The target was a DUF4440 domain-containing protein from Actinomycetes. Its site combined a nonpolar patch (L58, V62, L63), a loop carrying M93 and W95, several arginines (R96, R102, R103, R127) and the stretch from S39 to T43.

Target sequence: MTTDDYAITVLFNRLMQAWTDNDAVAYGACFTDDCDYVSYDGTRAIGRMPMVHAHDQLFRGVLAGSALVGDIESIRYINPDVAVIHGTASVLMPWRSTRPKRRLSRQTLVAVRTDDGWRFTALHNGRVRPISIPAPDSLPSRMAHVMGRLANRTAIGRRAVAS

Starting binder: GLSTEEFIAEQERKVEFLYDLIRDYGGSDDPELTRAILDEASQLFAITARFSARLRRRNGGNLSREDRRVLRDFNDSGDRVFDIVQKFFPH

Structure prediction before any mutation:
């Protein structure tokens, strides 16, 4: 493990801890001022201050008492001062103590070396939803094809809750 | 304070009310309606967290089979609501 690997790992862990502390300012301090933050739904916050404000509102409401748990999967250096990190993260609500599989996110982060150390300048958060692709001739594939043609001809009015 | 049954009933009432709000108003781009959904969800989550913590501490943490089932069902209900509500806020 290089000195830079260690520093980036410390930065990532600080990010997780800041969320777990519900401290939006500390969370934002892990980023550059001009950071680009993309949430799992595609919503984009440009700049540290809008991102901090949005997280502060969440920590005062629906995410109050939540923790963020995650691990670095890889660190890849584009050059000595720029790294791309892939990591996982899960939000734990206060009634949970273990990481739920259904809320797993995979993050792509870009880190840059600054005068004050490494900082994240971009984050893209995506939900992990592994999909198994059935063989074309399988019964499930043929049933899905039939159901798709029927659905195109009729309105199915009720949105199903994702399981 | 509230009994176990009263907490379960309160969570169920809030879940039902929140689902009605989402069904009737969840497609709106009106920020006041989105705020109302999130405020109600926040209250539900606070109740869920508070009761879950209380139940875990019952009998010094030696939960009966019934208490473990109630705790599981209560926490699962909170999770189902969170999965639905998360589409109304970025994170």
């Amino acid at each position: 493990m290089t000195t830079d690997d260690y520093a980036i790992t410390v930065l990532f862990n600080r990010l997780m801890q800041a969320w777990t502390d519900n401290d939006a300012v500390a969370y934002g301090a892990c980023f550059t001022d001009d950071c680009d933050y993309v949430s799992y739904d595609g919503t984009r916050a440009i700049g540290r201050m809008p991102m901090v404000h949005a997280h502060d509102q969440l920590f005062r409401g629906v995410l109050a008492g939540s923790a963020l748990v995650g691990d670095i999967e890889s660190i890849r250096y584009i050059n000595p001062d720029v790294a791309v990190i892939h990591g996982t993260a899960s939000v734990l609500m206060p009634w949970r103590s273990t990481r739920p599989k259904r809320r797993l996110s995979r993050q792509t982060l870009v880190a840059v070396r600054t005068d004050d150390g490494w900082r994240f300048t971009a984050l893209h958060n995506g939900r992990v939803r592994p999909i198994s692709i059935p063989a074309p001739d399988s019964l499930p594939s043929r049933m899905a094809h039939v159901m798709g043609r029927l659905a195109n001809r009729t309105a199915i009015g009720r949105r199903a809750v994702a399981s | 304070g509230l009994s176990t049954e009263e907490f379960i009933a309160e969570q169920e009432r809030k879940v039902e009310f929140l689902y009605d709000l989402i069904r009737d108003y969840g497609g709106s781009d009106d920020p006041e309606l989105t705020r109302a959904i999130l405020d109600e969800a926040s209250q539900l989550f606070a109740i869920t967290a508070r009761f879950s913590a209380r139940l875990r501490r019952r009998n010094g943490g030696n939960l009966s089979r019934e208490d473990r089932r109630v705790l599981r069902d209560f926490n699962d209900s909170g999770d189902r609501v969170f999965d639905i509500v998360q589409k109304f806020f970025p994170h």

The starting binder, a 91-residue minibinder, met this site with its second and third helices and its C-terminal tail. All structures and outcomes here were predicted by a structural model and, though plausible, remain unverified. Each candidate was compared with the reference, the best design up to that point.

## Candidate 1

Predicted binding strength for Q86E+P90A was higher than for the starting design. E86 turned a hydrogen bond with target R127 into a salt bridge and added packing against target Y40. A90 rested on target T43 as proline had, and binder H91 gained contact with target W19. The charge pair and a freer tail may both have helped. This candidate became the reference.

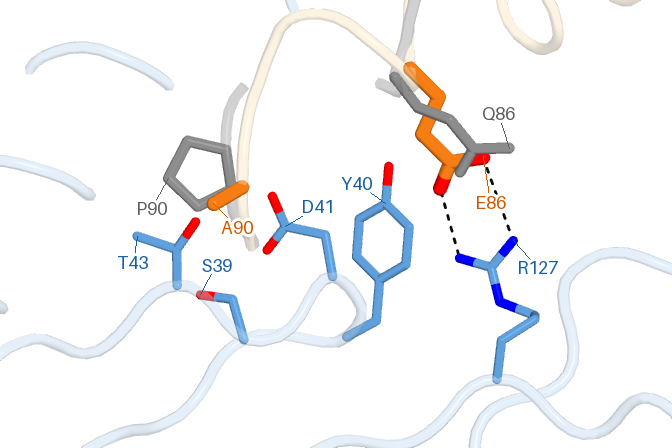
Q86E+P90A near target Y40, T43 and R127, with old side chains gray, new ones orange and target residues blue. Only one of the repeated predictions is pictured each time, with dashes for its possible hydrogen bonds; only those that persist from model to model count as bonds in the text.

## Candidate 2

F45M+K87Y showed a large loss in computed affinity, and no reliable bound arrangement emerged. In the reference, F45 on helix 2 lay against target V62, M93 and W95, whereas K87 only grazed target Y40. Losing the ring was the likelier cause, although the edits were not separated.

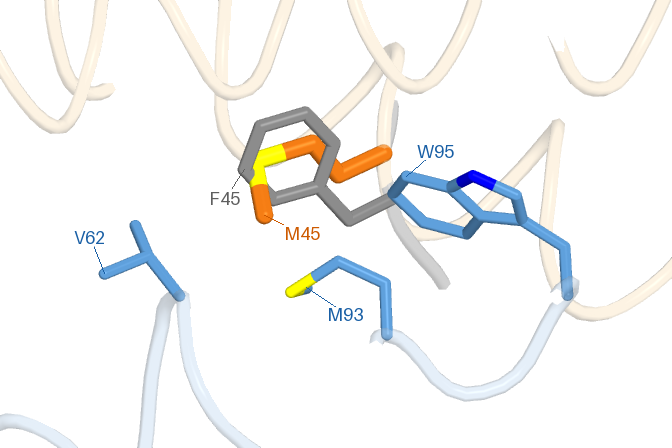
F45M with target V62, M93 and W95.

## Candidate 3

F89V+A90G was expected to bind more weakly than the reference. In the tail, V89 kept target L58 and V62 but lost L63, while G90 gave up target T43 and only brushed S39. The binder shifted, and its D79 lost a backbone hydrogen bond to target R103. The smaller residues probably anchored the tail less well.

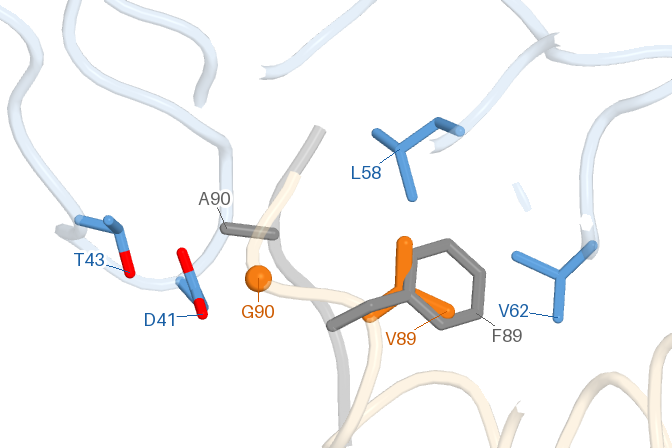
F89V+A90G near target T43, L58 and V62, with the old binder laid onto the new pose.

## Candidate 4

N75L+F89L was predicted to show far weaker binding, and the model could not place it with confidence. N75 on helix 3 had hydrogen-bonded to the backbone of target W95, which a leucine side chain cannot do. F89 had covered the target's nonpolar patch. Either loss could have been responsible.

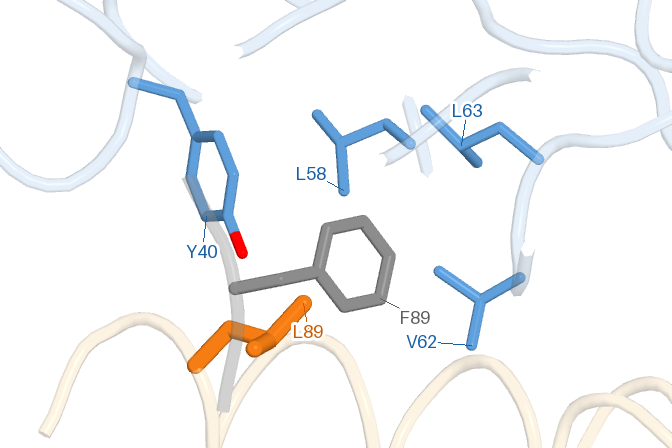
F89L with target Y40, L58, V62 and L63.

## Candidate 5

The model marked F45L+S52D as a heavy loser for binding, again without a dependable placement. Both original helix 2 residues had touched target W95. Leucine may have been a poor substitute for the broad ring, and a charge beside the tryptophan may have been costly.

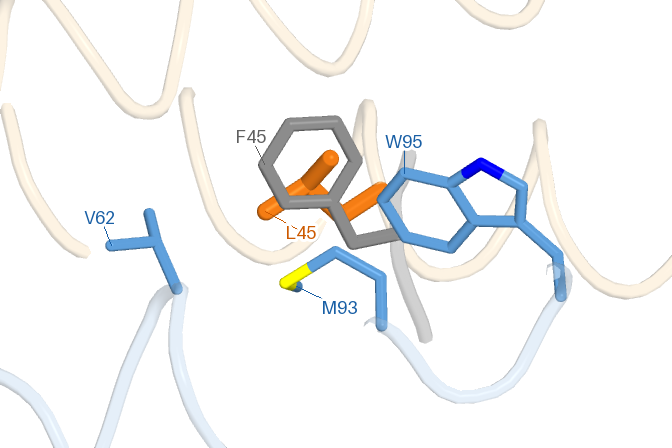
F45L with target V62, M93 and W95.

## Candidate 6

Against the reference, F82I+D83A was computed to be far worse, and its position on the target was uncertain. On helix 3, F82 had lain against target L63, M93 and R103, and D83 had formed salt bridges with target R102 and R103. The edits removed a ring and a complementary charge together, so neither could be singled out.

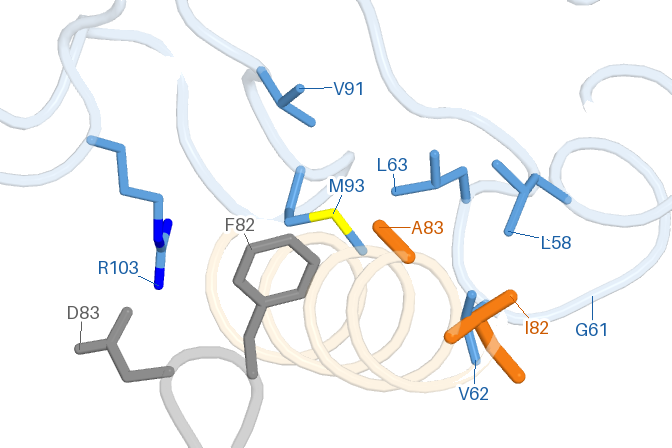
F82I+D83A laid onto the earlier design's pose, near target L63, M93 and R103.

## Candidate 7

Modelled binding strength for L38S+F89M was far below the reference. On helix 2, S38 scarcely reached target V62, which leucine had pressed against. M89 kept V62 but lost target L58 and L63. The tail's contacts with target W19, S39 and T43 also disappeared, suggesting that thinner coverage of the nonpolar patch loosened it.

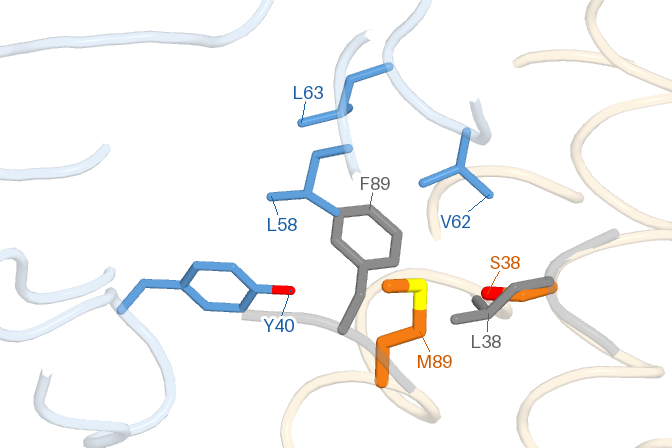
L38S+F89M with target Y40, L58, V62 and L63.

## Candidate 8

D76E+F82Y gave essentially no change in predicted affinity and was not carried forward. Y82 preserved the contacts with target L63, M93 and R103, so the hydroxyl appeared tolerable. On helix 3, E76 lost the salt bridge to target R96, hinting that this pairing was dispensable.

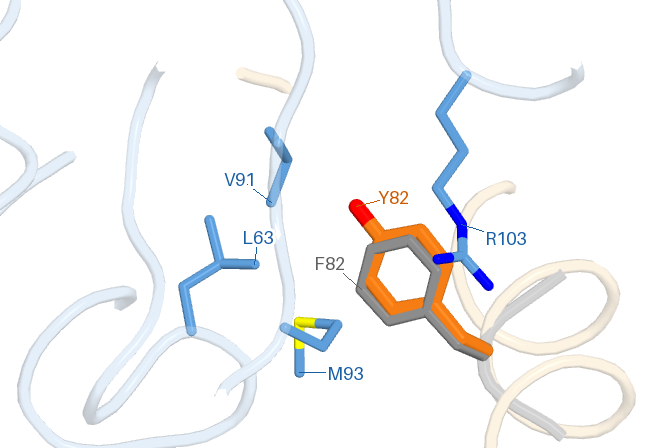
F82Y with target L63, V91, M93 and R103.

## Candidate 9

F89Y+A90L was expected to bind much more weakly than the reference. Y89 made no lasting target contact, and L90 lay on target V62 instead of T43. Binder S52, D79 and H91 also lost contacts. A hydroxyl facing the nonpolar patch, or extra bulk beside it, may have displaced the tail.

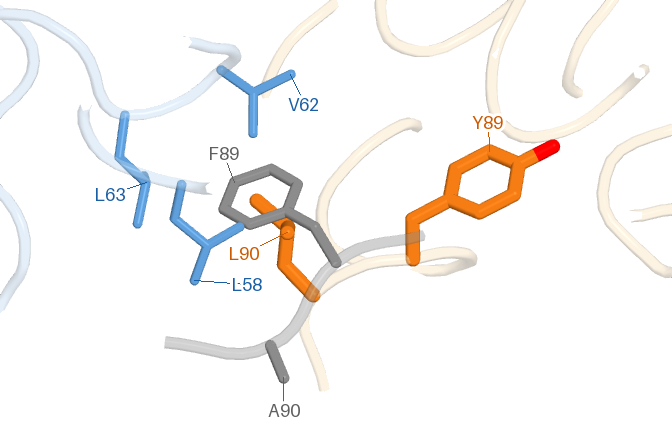
F89Y+A90L near target L58, V62 and L63, with the old binder laid onto the new pose.

## Candidate 10

A90S+H91Y was predicted to show stronger binding than the reference. S90 stayed against target T43 and added hydrogen bonds to it and to target D41. Binder Y91 retained histidine's backbone hydrogen bonds and its packing on target W19 and Y40, while also reaching target L63 and V91 and hydrogen-bonding to R127. A small hydroxyl side chain seemed to suit the polar edge, and a larger ring the adjoining nonpolar surface. This candidate became the reference.

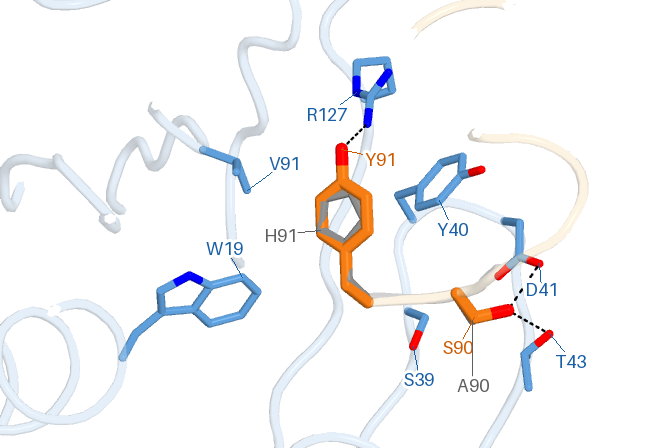
A90S+H91Y with target W19, Y40, D41, T43, V91 and R127.

## Candidate 11

F45Y+R56L emerged from the model as a heavy loser for binding, with no trustworthy complex. Leucine removed the hydrogen bond from R56 on helix 2 to the backbone of target W95. Tyrosine added a hydroxyl where F45 had met nonpolar target side chains. Either could have disrupted the grip on the W95 loop.

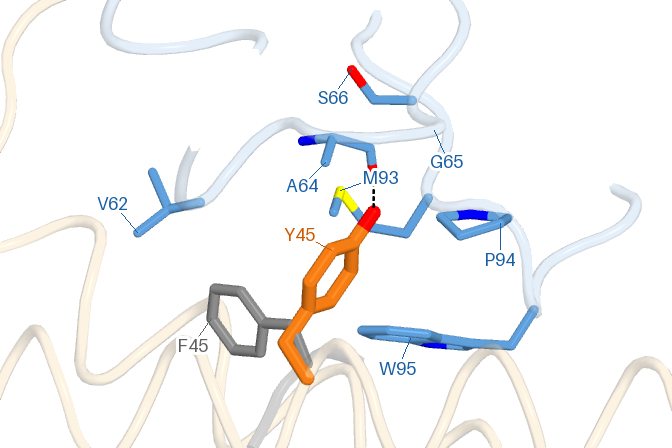
F45Y with target V62, M93, P94 and W95.

## Candidate 12

E40T+D76N was computed to be about equivalent to the reference and was not kept. Binder position 40 had no stable target contact before or after. N76 replaced the salt bridge to target R96 with a hydrogen bond, again suggesting that the charge was unnecessary. Binder S42 switched its hydrogen bond from the backbone of target V62 to that of G61.

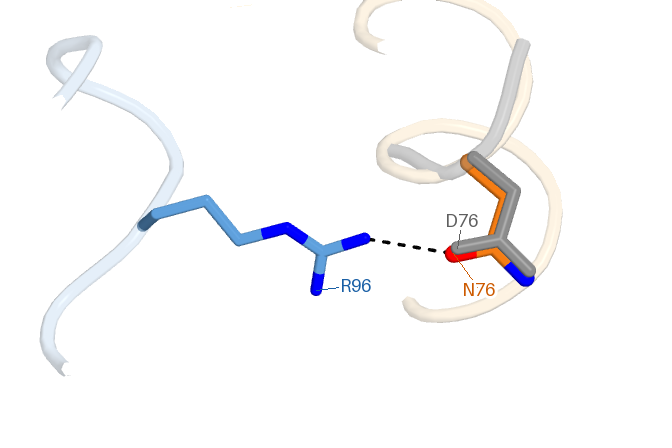
D76N with target R96.

## Candidate 13

Predicted binding strength for D76N+G78A was roughly level with the reference, which stayed in place. N76 again hydrogen-bonded to target R96. On helix 3, A78 packed against target W95, which glycine had only skimmed, but binder N75 lost a backbone hydrogen bond to W95. These effects may have cancelled.

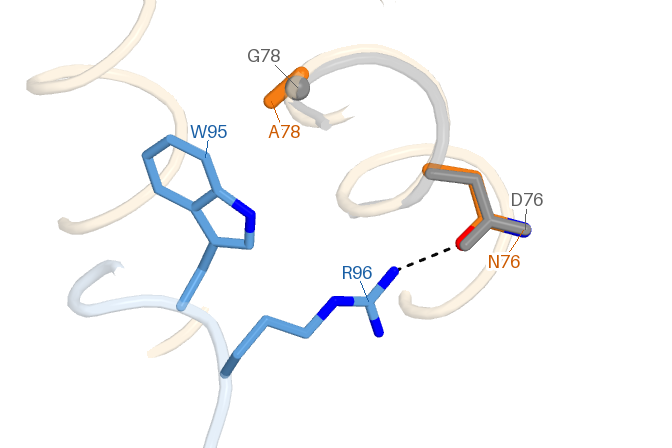
D76N+G78A with target W95 and R96.

## Candidate 14

D29P+E40T left computed affinity about unchanged and was set aside. Neither the loop position 29 nor the helix 2 position 40 engaged the target before or after. Binder S42 again moved its hydrogen bond from target V62 to G61, without evident cost.

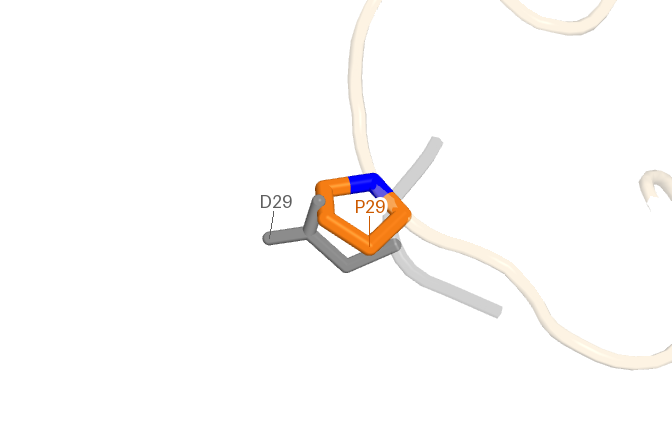
D29P, with no target residue close enough to be drawn.

## Candidate 15

V15I+G78A was expected to bind about as tightly as the reference and was not retained. Position 15 on helix 1 stayed out of the interface. A78 again met target W95, but binder F45 lost contact with target M93, and binder N75 lost its backbone hydrogen bond to W95.

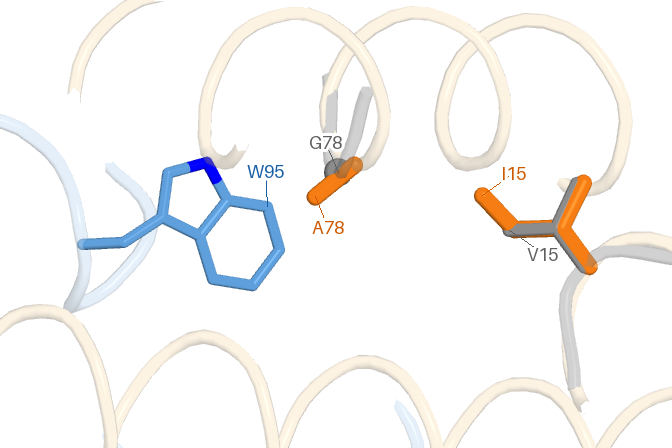
V15I+G78A and target W95, with the old binder laid onto the new pose.

## Candidate 16

R58K+G78A was predicted to show binding on par with the reference and was not adopted. Binder position 58, in a loop, made no sustained target contact with either side chain. The same gain and losses recurred around A78, suggesting that its methyl group traded one contact for others.

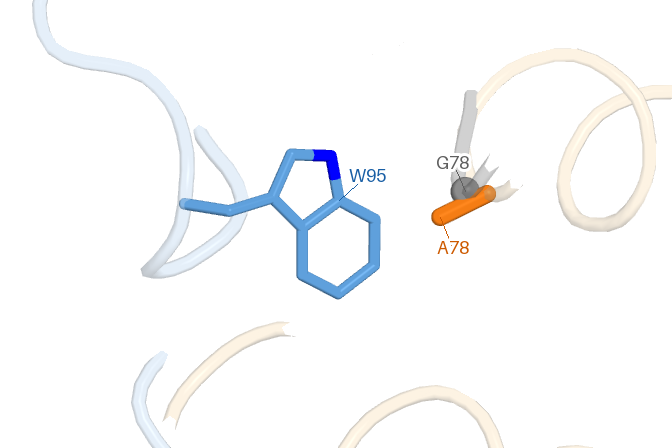
G78A and target W95, with the old binder laid onto the new pose.

## Candidate 17

The model rated D24A+S42A as roughly neutral for binding, and the reference stood. Position 24 on helix 1 did not engage the target. A42 gave up the hydrogen bond to the backbone of target V62 but nestled against G61 and V62, so a small side chain apparently sufficed.

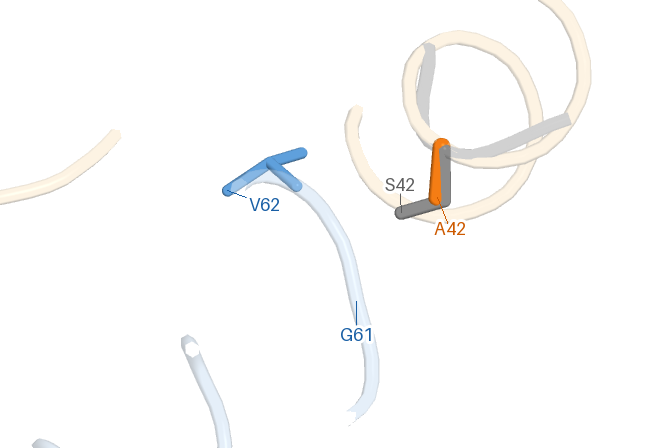
S42A near target G61 and V62, with the old binder laid onto the new pose.

## Final design and target preferences

The best design was candidate 10, which carried Q86E+P90S+H91Y relative to the start. It was predicted to bind better than the starting binder, with a confidently modelled interface.

Final binder: GLSTEEFIAEQERKVEFLYDLIRDYGGSDDPELTRAILDEASQLFAITARFSARLRRRNGGNLSREDRRVLRDFNDSGDRVFDIVEKFFSY

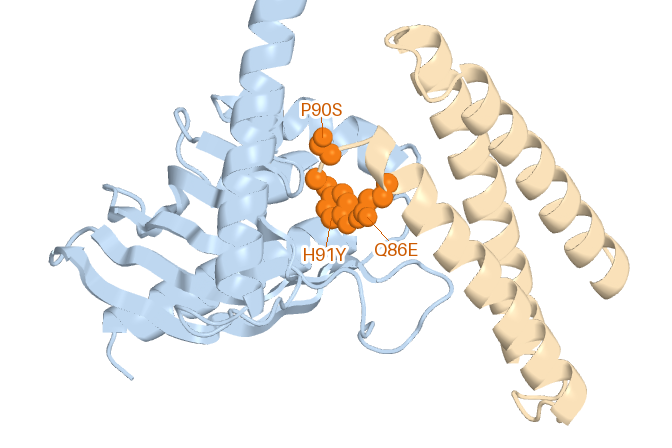
The final complex, with the target pale blue, the binder pale orange and side chains differing from the start as orange spheres.

The predictions favored a binder that covered the target's nonpolar surfaces with aromatic rings: F45 against V62, M93 and W95, F89 against L58, V62 and L63, and phenylalanine or tyrosine at position 82. Every candidate replacing F45 or F89 lost predicted affinity, even with tyrosine, although each carried a second edit. In the tail region, the model preferred an acid at 86 facing target R127, serine at 90 beside target D41 and T43, and tyrosine at 91 against target W19 and Y40.

The predictions also supported keeping binder L38 on target V62, R56 and N75 on the backbone of target W95, and D83 on target R102 and R103, though none was tested alone. Binder D79, paired with target R96 and R103, was never varied. Positions 42, 76 and 78 tolerated modest edits without predicted gain. The main things to avoid appeared to be thinning the nonpolar cover, placing a charge at 52 beside target W95, and putting glycine or a bulky residue at 90.